# Nanobody edits against a Mesorhizobium DnaA C-terminal domain protein

The binder covered a mostly helical surface with an adjoining loop, where hydrophobic side chains lay between glutamates and arginines. The target was a chromosomal replication initiator DnaA C-terminal domain-containing protein from Mesorhizobium, and the binder was a 123-residue nanobody (VHH). All structures and binding outcomes here were computed, with no measurements behind them.

Target sequence: MKRVAEKSRPKRVATTLHAMIKQRGIPEWVRQIVRETCIEYGVPMVRVLGACRRAEVCLARYAAIYRVKHIRRRASAKKIGEWFGRDHTSVFFALARHAEITGRPSLTRYALVSCANPKRRPKPRKIR

Starting nanobody: QVQLQESGGGLVQAGSSLRLACAATGSSSNFNIMGWYRQAPGKQRGMVAIITSKGLPFYADSVKGRFTISRDNAKNTVYLQMNSLKPEDTATYYCHAINYGDSGPSFPSDAYWGQGTQVTVSS

Backbone model:
């Protein structure tokens, strides 16, 4: 058997995006929400589902997570996190942050600690 | 019917300033998000600056410290003050607005784009 030479390959949007969707089992209705949100924010889906930290990509990611939770309120933060490649704490932060910056209703009982630096992301406080 | 009307583009020398404005007509409410995107030939459209209805701005790294976004909610207008312009700022600049409706669980947001205004910065 002939071993294929290892090469550094350029990242490709379509290849990386398809792999993430398949690996995470992202449902079609969630994919549609992400697609629409990406169009609204002018950002690529692969970056929203990936680790990109550009401001407009983060805003789009928060908006997409918010819409997913709004449509399926019983979906756990853990499950939503699995679709977006994030842990559940990041999902709670995204929900609270989107509500805060847009004035939309809160979809979580967590409260954000006040922060002078908008790039800093305090952990949500649990309320039981 | 919402329309975004852009103004303020032009041809300027490097180091100059320009102020873009975009007035929204046909909407009775403020947009949750207004902002500016730009696209240079052969490149993908990218965010320049976004501002929320509460006045919270976000900037692309390439323009921080040089550009300032602001909005006048009474006039449904967003502004972009562009200082210390560089040749790499040459692009078509598009006004953008998003309204998150409170419609049911399957709603799309209402998103709008202007027709674009050309900004050209010569060395």
């Amino acid at each position: 058997m002939k071993r294929v030479a290892e090469k550094s390959r350029p990242k490709r949007v379509a290849t990386t995006l398809h792999a993430m969707i398949k690996q995470r089992g992202i449902p079609e209705w969630v994919r549609q929400i992400v697609r629409e949100t990406c169009i609204e924010y002018g950002v690529p889906m692969v970056r929203v589902l990936g680790a990109c930290r550009r401001a407009e990509v983060c805003l789009a990611r928060y908006a997409a997570i918010y819409r997913v939770k709004h449509i399926r309120r019983r979906a756990s933060a853990k499950k939503i996190g699995e679709w977006f490649g994030r842990d559940h704490t990041s999902v709670f932060f995204a929900l609270a942050r989107h509500a805060e910056i847009t004035g939309r209703p809160s979809l979580t009982r967590y409260a954000l600690v006040s922060c002078a630096n908008p790039k800093r992301r305090p952990k949500p406080r649990k309320i039981r | 019917q919402v329309q975004l009307q852009e103004s303020g583009g032009g041809l300027v020398q490097a180091g100059s300033s320009l102020r873009l404005a975009c007035a929204a007509t046909g909407s009775s409410s403020n947009f949750n998000i207004m902002g500016w995107y730009r696209q240079a030939p052969g490149k993908q459209r990218g965010m320049v600056a976004i501002i929320t209805s509460k006045g919270l701005p976000f900037y692309a790294d390439s323009v921080k410290g040089r550009f300032t976004i602001s909005r006048d909610n009474a006039k449904n207008t967003v502004y972009l003050q562009m200082n210390s312009l560089k040749p790499e700022d040459t692009a078509t600049y598009y006004c953008h607005a998003i309204n998150y409706g409170d419609s049911g669980p399957s709603f799309p947001s209402d998103a709008y784009w202007g027709q674009g205004t050309q900004v050209t910065v010569s060395s």

Numbering is sequential along each chain, not by an antibody scheme. Every edit was made in the binder, on the running best.

## H96K + A111H

In CDR3, His96 hydrogen-bonded to the backbone of target Glu40, and Ala111 packed against the same glutamate. Introduced together, the edits were a large predicted setback for binding. No reliable pose emerged; longer or bulkier side chains may have crowded Glu40.

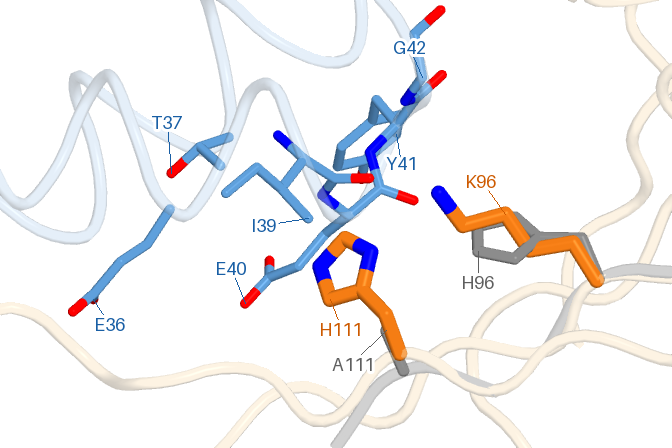
H96K + A111H laid onto the earlier pose near Glu40 and Tyr41, with old side chains gray, new ones orange and target residues blue. These views use one predicted model apiece and draw its polar contacts as dashes; some don't hold up in repeat predictions, and the text doesn't count them.

## I98R + Y100F + S109I

In CDR3, Ile98 packed on target Glu40 and Tyr41, and Ser109 hydrogen-bonded to Glu40. Tyr100 hydrogen-bonded to target Tyr41 and also lay against His98 and Arg104. The prediction flagged a large affinity loss. The complex could not be placed confidently, perhaps because two hydroxyls vanished while a charge entered a packing site.

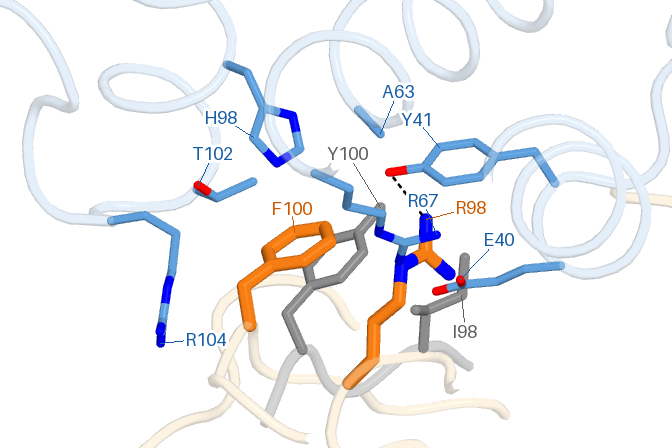
Y100F and I98R near target Glu40, Tyr41, His98 and Arg104.

## T52S + P108R

Thr52 in CDR2 packed on target Ile101, while Pro108 in CDR3 had no lasting contact. Modelled in complex, the variant seemed a far stronger binder and became the running best.

Ser52 kept the packing and hydrogen-bonded to Ile101's backbone, perhaps approaching more easily without the methyl group. Arg108 formed a salt bridge with target Glu36, despite the like charge of Arg67 nearby. Binder Asp102 also paired with target Arg104. Either edit could have supplied the gain.

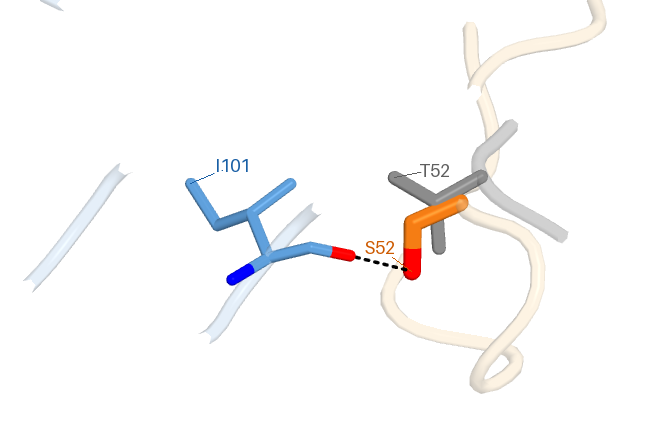
T52S beside target Ile101.

## F58L

Phe58 in CDR2 rested on target Leu59 and Ile101. Leucine was predicted to hurt binding badly. It touched Ala55 and Leu59 but missed Ile101, suggesting that the ring was needed to span two helices.

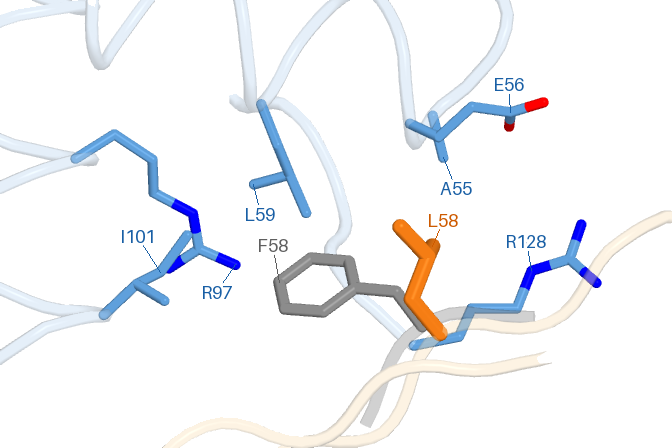
F58L with target Ala55, Leu59 and Ile101.

## F58M + I98H + Y100Q

Phe58 covered target Leu59 and Ile101, Ile98 lay on Glu40 and Tyr41, and Tyr100 contacted Tyr41, His98, Thr102 and Arg104. The predictions suggested a much less potent binder. No dependable pose was found, plausibly because two rings and a branched hydrophobe were lost at once.

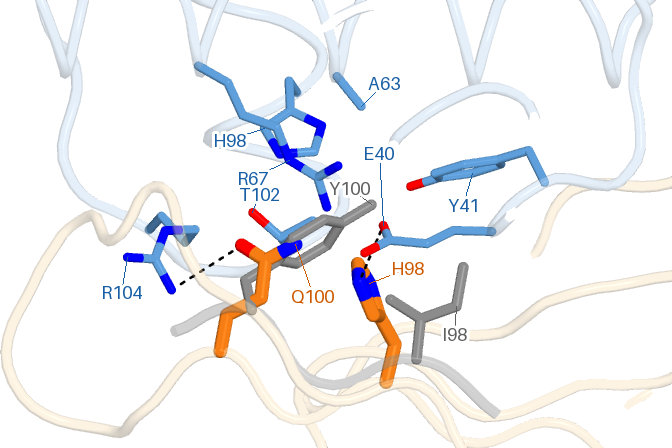
Y100Q and I98H near target Glu40, Tyr41 and His98.

## Y100L + S106R

Tyr100 held its hydrogen bond to target Tyr41, and the backbone of CDR3 Ser106 bonded to target Arg67. The modelled variant looked worse than the running best. Leu100 packed on target Thr102 and Arg104 but lost Tyr41 and His98. Arg106 formed a salt bridge with Glu36 in place of the Arg67 bond, apparently too little compensation.

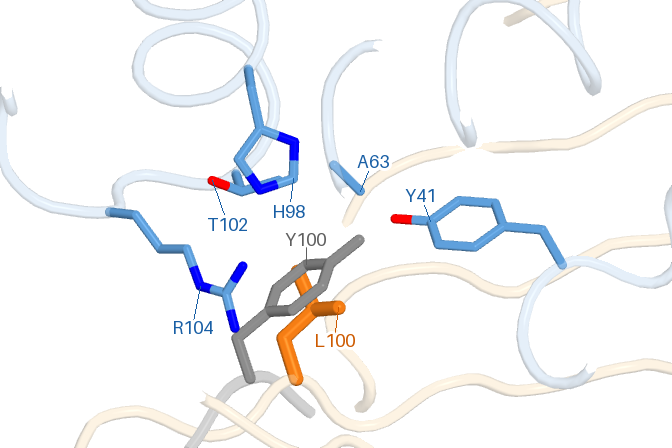
Y100L with target Tyr41, His98, Thr102 and Arg104.

## F58S

Phe58 bridged target Leu59 and Ile101. Serine here was a predicted setback. It only grazed Ala55, the pose shifted, and binder Ser52 lost Ile101 too. This again pointed to the ring as an anchor, although the contacts did not explain why serine cost less than leucine.

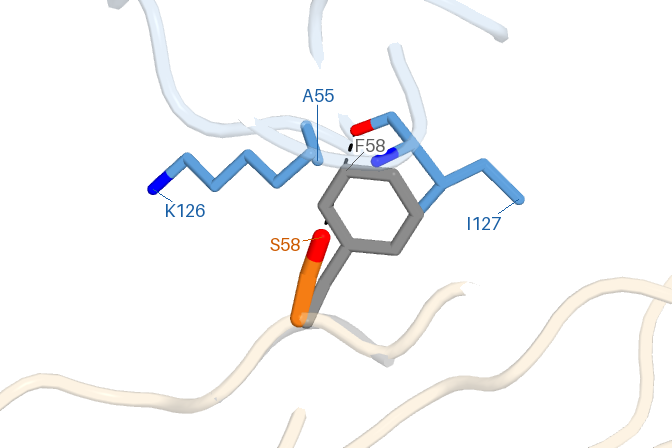
F58S, with the old binder laid onto the new pose, near target Ala55, Lys126 and Ile127.

## I33Y + R108Y + S109Y

Ile33 in CDR1 brushed target Tyr41 and Ile101, Arg108 paired with Glu36, and Ser109 hydrogen-bonded to Glu40. The computed result pointed to a steep affinity loss. No convincing pose formed. The tyrosines may have been too bulky, and one removed the charge facing Glu36.

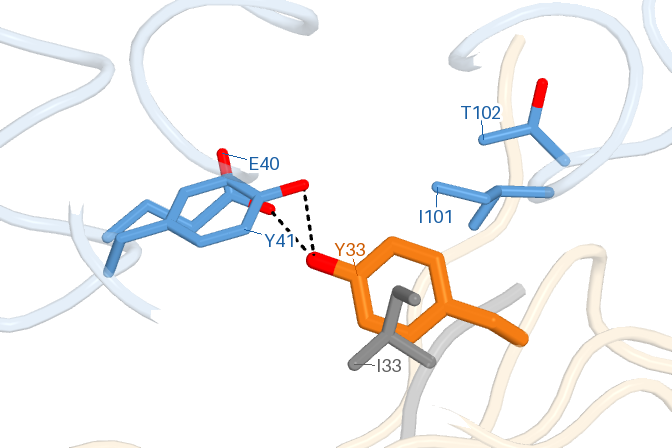
I33Y near target Tyr41, Ile101 and Thr102.

## G104P

Gly104 in CDR3 made no persistent target contact. In the modelled complex, the proline variant seemed a stronger binder, and it became the running best.

Pro104 made no steady contact either, so it may have acted by stiffening the loop. In CDR2, Ile50 gained target Tyr41, while Ser53 and Lys54 engaged Thr102. Binder Asn32 lost its bond to Thr102, and binder Asp102 its salt bridge.

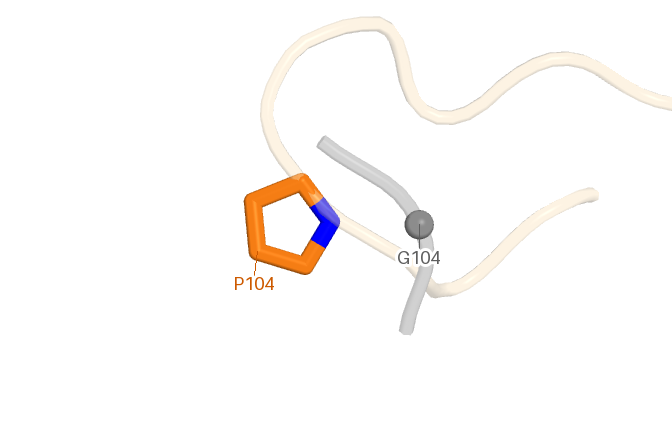
G104P, with the old binder laid onto the new pose and no target residue close enough to draw.

## L56I + F107P + S109G

Leu56 in CDR2 packed on target Ile101. In CDR3, Phe107 lay on His70 and Ile71 with a backbone bond to Arg67, and Ser109 skimmed Glu40. The combination was predicted to weaken binding sharply.

The pose moved, leaving Ile56 and Gly109 without steady partners. Pro107 packed on target Arg67 and Ile71 and bonded to Arg104 through its backbone, but missed His70. Lost packing at both ends of the interface was a plausible cause.

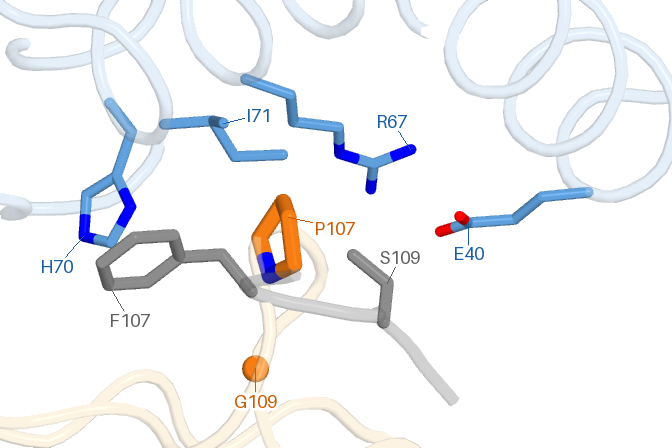
F107P and S109G with target Glu40, Arg67, His70 and Ile71.

## I33L + P57T + S109G

Ile33 only brushed target Tyr41, Pro57 in CDR2 had no regular partner, and Ser109 skimmed Glu40. These edits were predicted to make the binder more potent, and all were carried into the running best.

Leu33 packed on Tyr41, and the Gly109 backbone hydrogen-bonded to Glu40, while Thr57 made no steady contact. Binder Asn32 and Asp102 regained their lost bonds. Leucine's reach and glycine's flexibility may both have helped, but neither was tested alone.

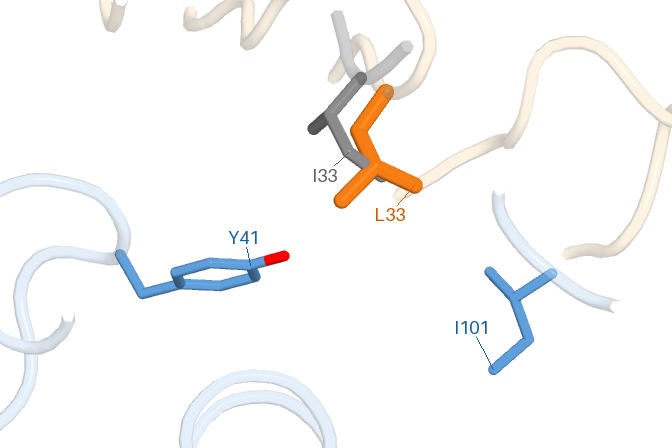
I33L with target Tyr41 and Ile101.

## I50M + Y100N + P105L

Ile50 packed on target Leu59, Tyr100 contacted Tyr41, His98 and Arg104, and CDR3 Pro105 grazed Ile71. By prediction, the variant looked a poorer binder than the running best. Met50 lost Leu59, and Leu105 still only grazed Ile71. Asn100 kept Arg104 but bonded to Arg67 instead of Tyr41, probably a poor trade for the ring.

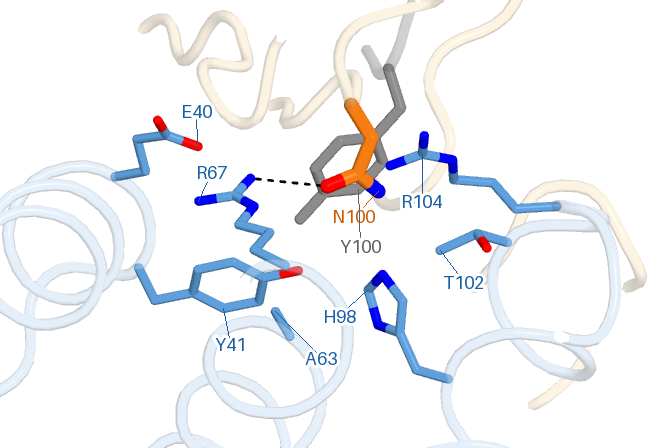
Y100N with target Tyr41, Arg67, His98 and Arg104.

## F107P

Phe107 packed on target His70 and Ile71. Introduced alone, proline was a major predicted setback. It kept both partners, added Arg67 and made a backbone bond to Arg104. However, binder Ser53, Ile98 and Asp102 lost contacts, suggesting that the constrained backbone disturbed the wider fit.

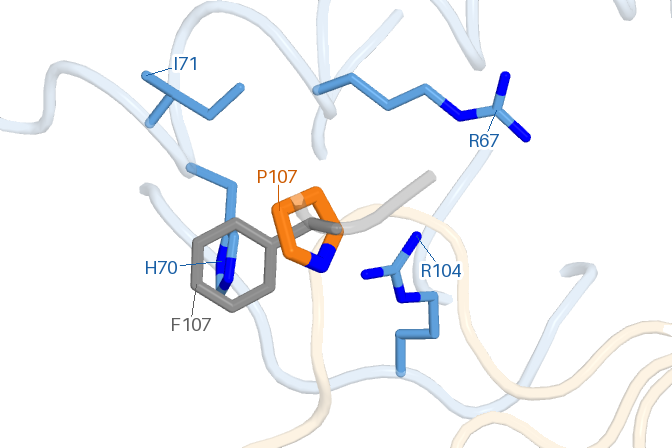
F107P with target Arg67, His70, Ile71 and Arg104.

## F107L + G109D

Phe107 sat on target His70 and Ile71, and the Gly109 backbone bonded to Glu40. The prediction signalled a large drop in affinity. Leu107 moved to target Gln32 and Ile33, with a backbone bond to Arg67. Asp109 kept the Glu40 bond and paired with Arg67, but put a negative charge beside Glu40. Repulsion or the lost ring could have been responsible.

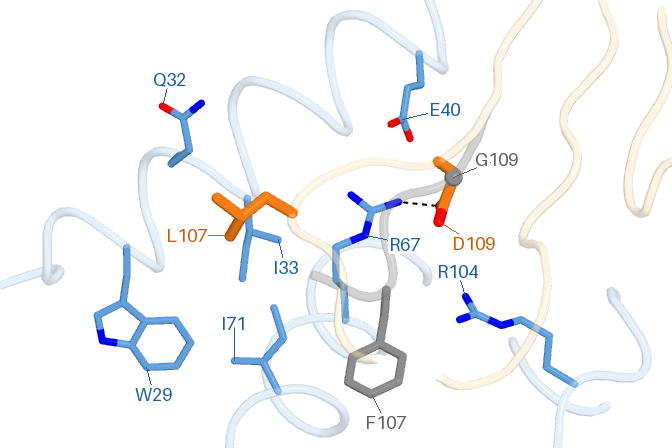
F107L + G109D, with the old binder laid onto the new pose, near target Gln32, Ile33, Glu40 and Arg67.

## H96K

His96 hydrogen-bonded to the backbone of target Glu40. As modelled, the lysine variant seemed a far weaker binder. Lys96 formed a salt bridge with Glu40, but the pose shifted, and binder Tyr37 and Ser52 lost their bonds to the backbones of target Tyr41 and Ile101. The charge pair apparently came at the expense of alignment.

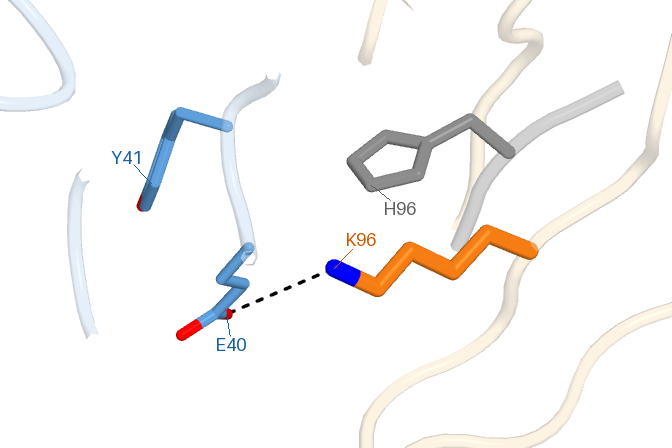
H96K with target Glu40 and Tyr41.

## L56A + Y100W

Leu56 packed on target Glu100 and Ile101, while Tyr100 bonded to Tyr41 and lay on His98 and Arg104. The pair was predicted to hurt binding greatly. Ala56 lost contact. Trp100 added packing on Ala63 and Arg67 but lacked the Tyr41 bond, so extra bulk seemingly could not replace what was lost.

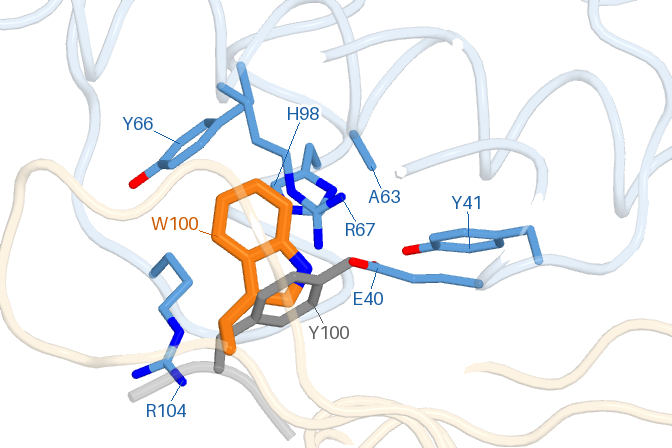
Y100W with target Tyr41, Ala63, Arg67, His98 and Arg104.

## The resulting binder

The best design carried I33L + T52S + P57T + G104P + P108R + S109G. It had a confidently modelled interface and was predicted to bind far better than the start.

Final sequence: QVQLQESGGGLVQAGSSLRLACAATGSSSNFNLMGWYRQAPGKQRGMVAIISSKGLTFYADSVKGRFTISRDNAKNTVYLQMNSLKPEDTATYYCHAINYGDSPPSFRGDAYWGQGTQVTVSS

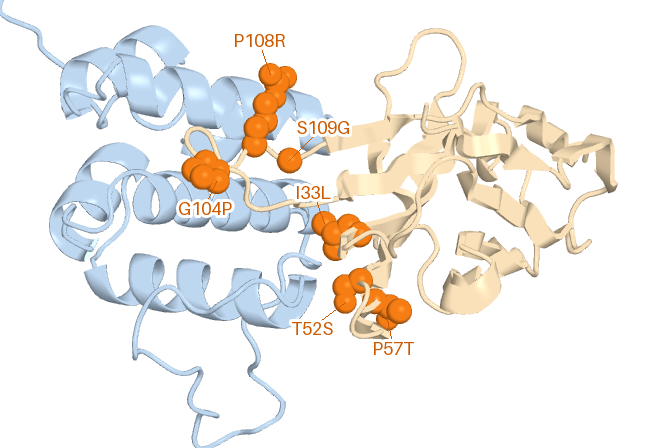
The whole final complex, with the target pale blue, the binder pale orange and side chains that differ from the start as orange spheres.

## What this target wanted

The predictions favored phenylalanine at binder position 58, across target Leu59 and Ile101, and at 107, on His70 and Ile71. They also favored His96 against the Glu40 backbone. Single edits supported all three, as they did proline at the non-contacting position 104.

Evidence from combined edits was less direct. It favored Tyr100 for its ring and hydroxyl, aliphatic side chains at 33, 50, 56 and 98, small residues at 52 and 109, and arginine at 108 near target Glu36. Hydrogen bonds to the backbones of target Glu40, Tyr41, Ile101 and Thr102 appeared to hold the pose.

The predictions argued against replacing the aromatic anchors, putting proline at 107, or adding bulk or charge directly beside Glu40. A new salt bridge did not pay when existing packing or backbone bonds were lost with it.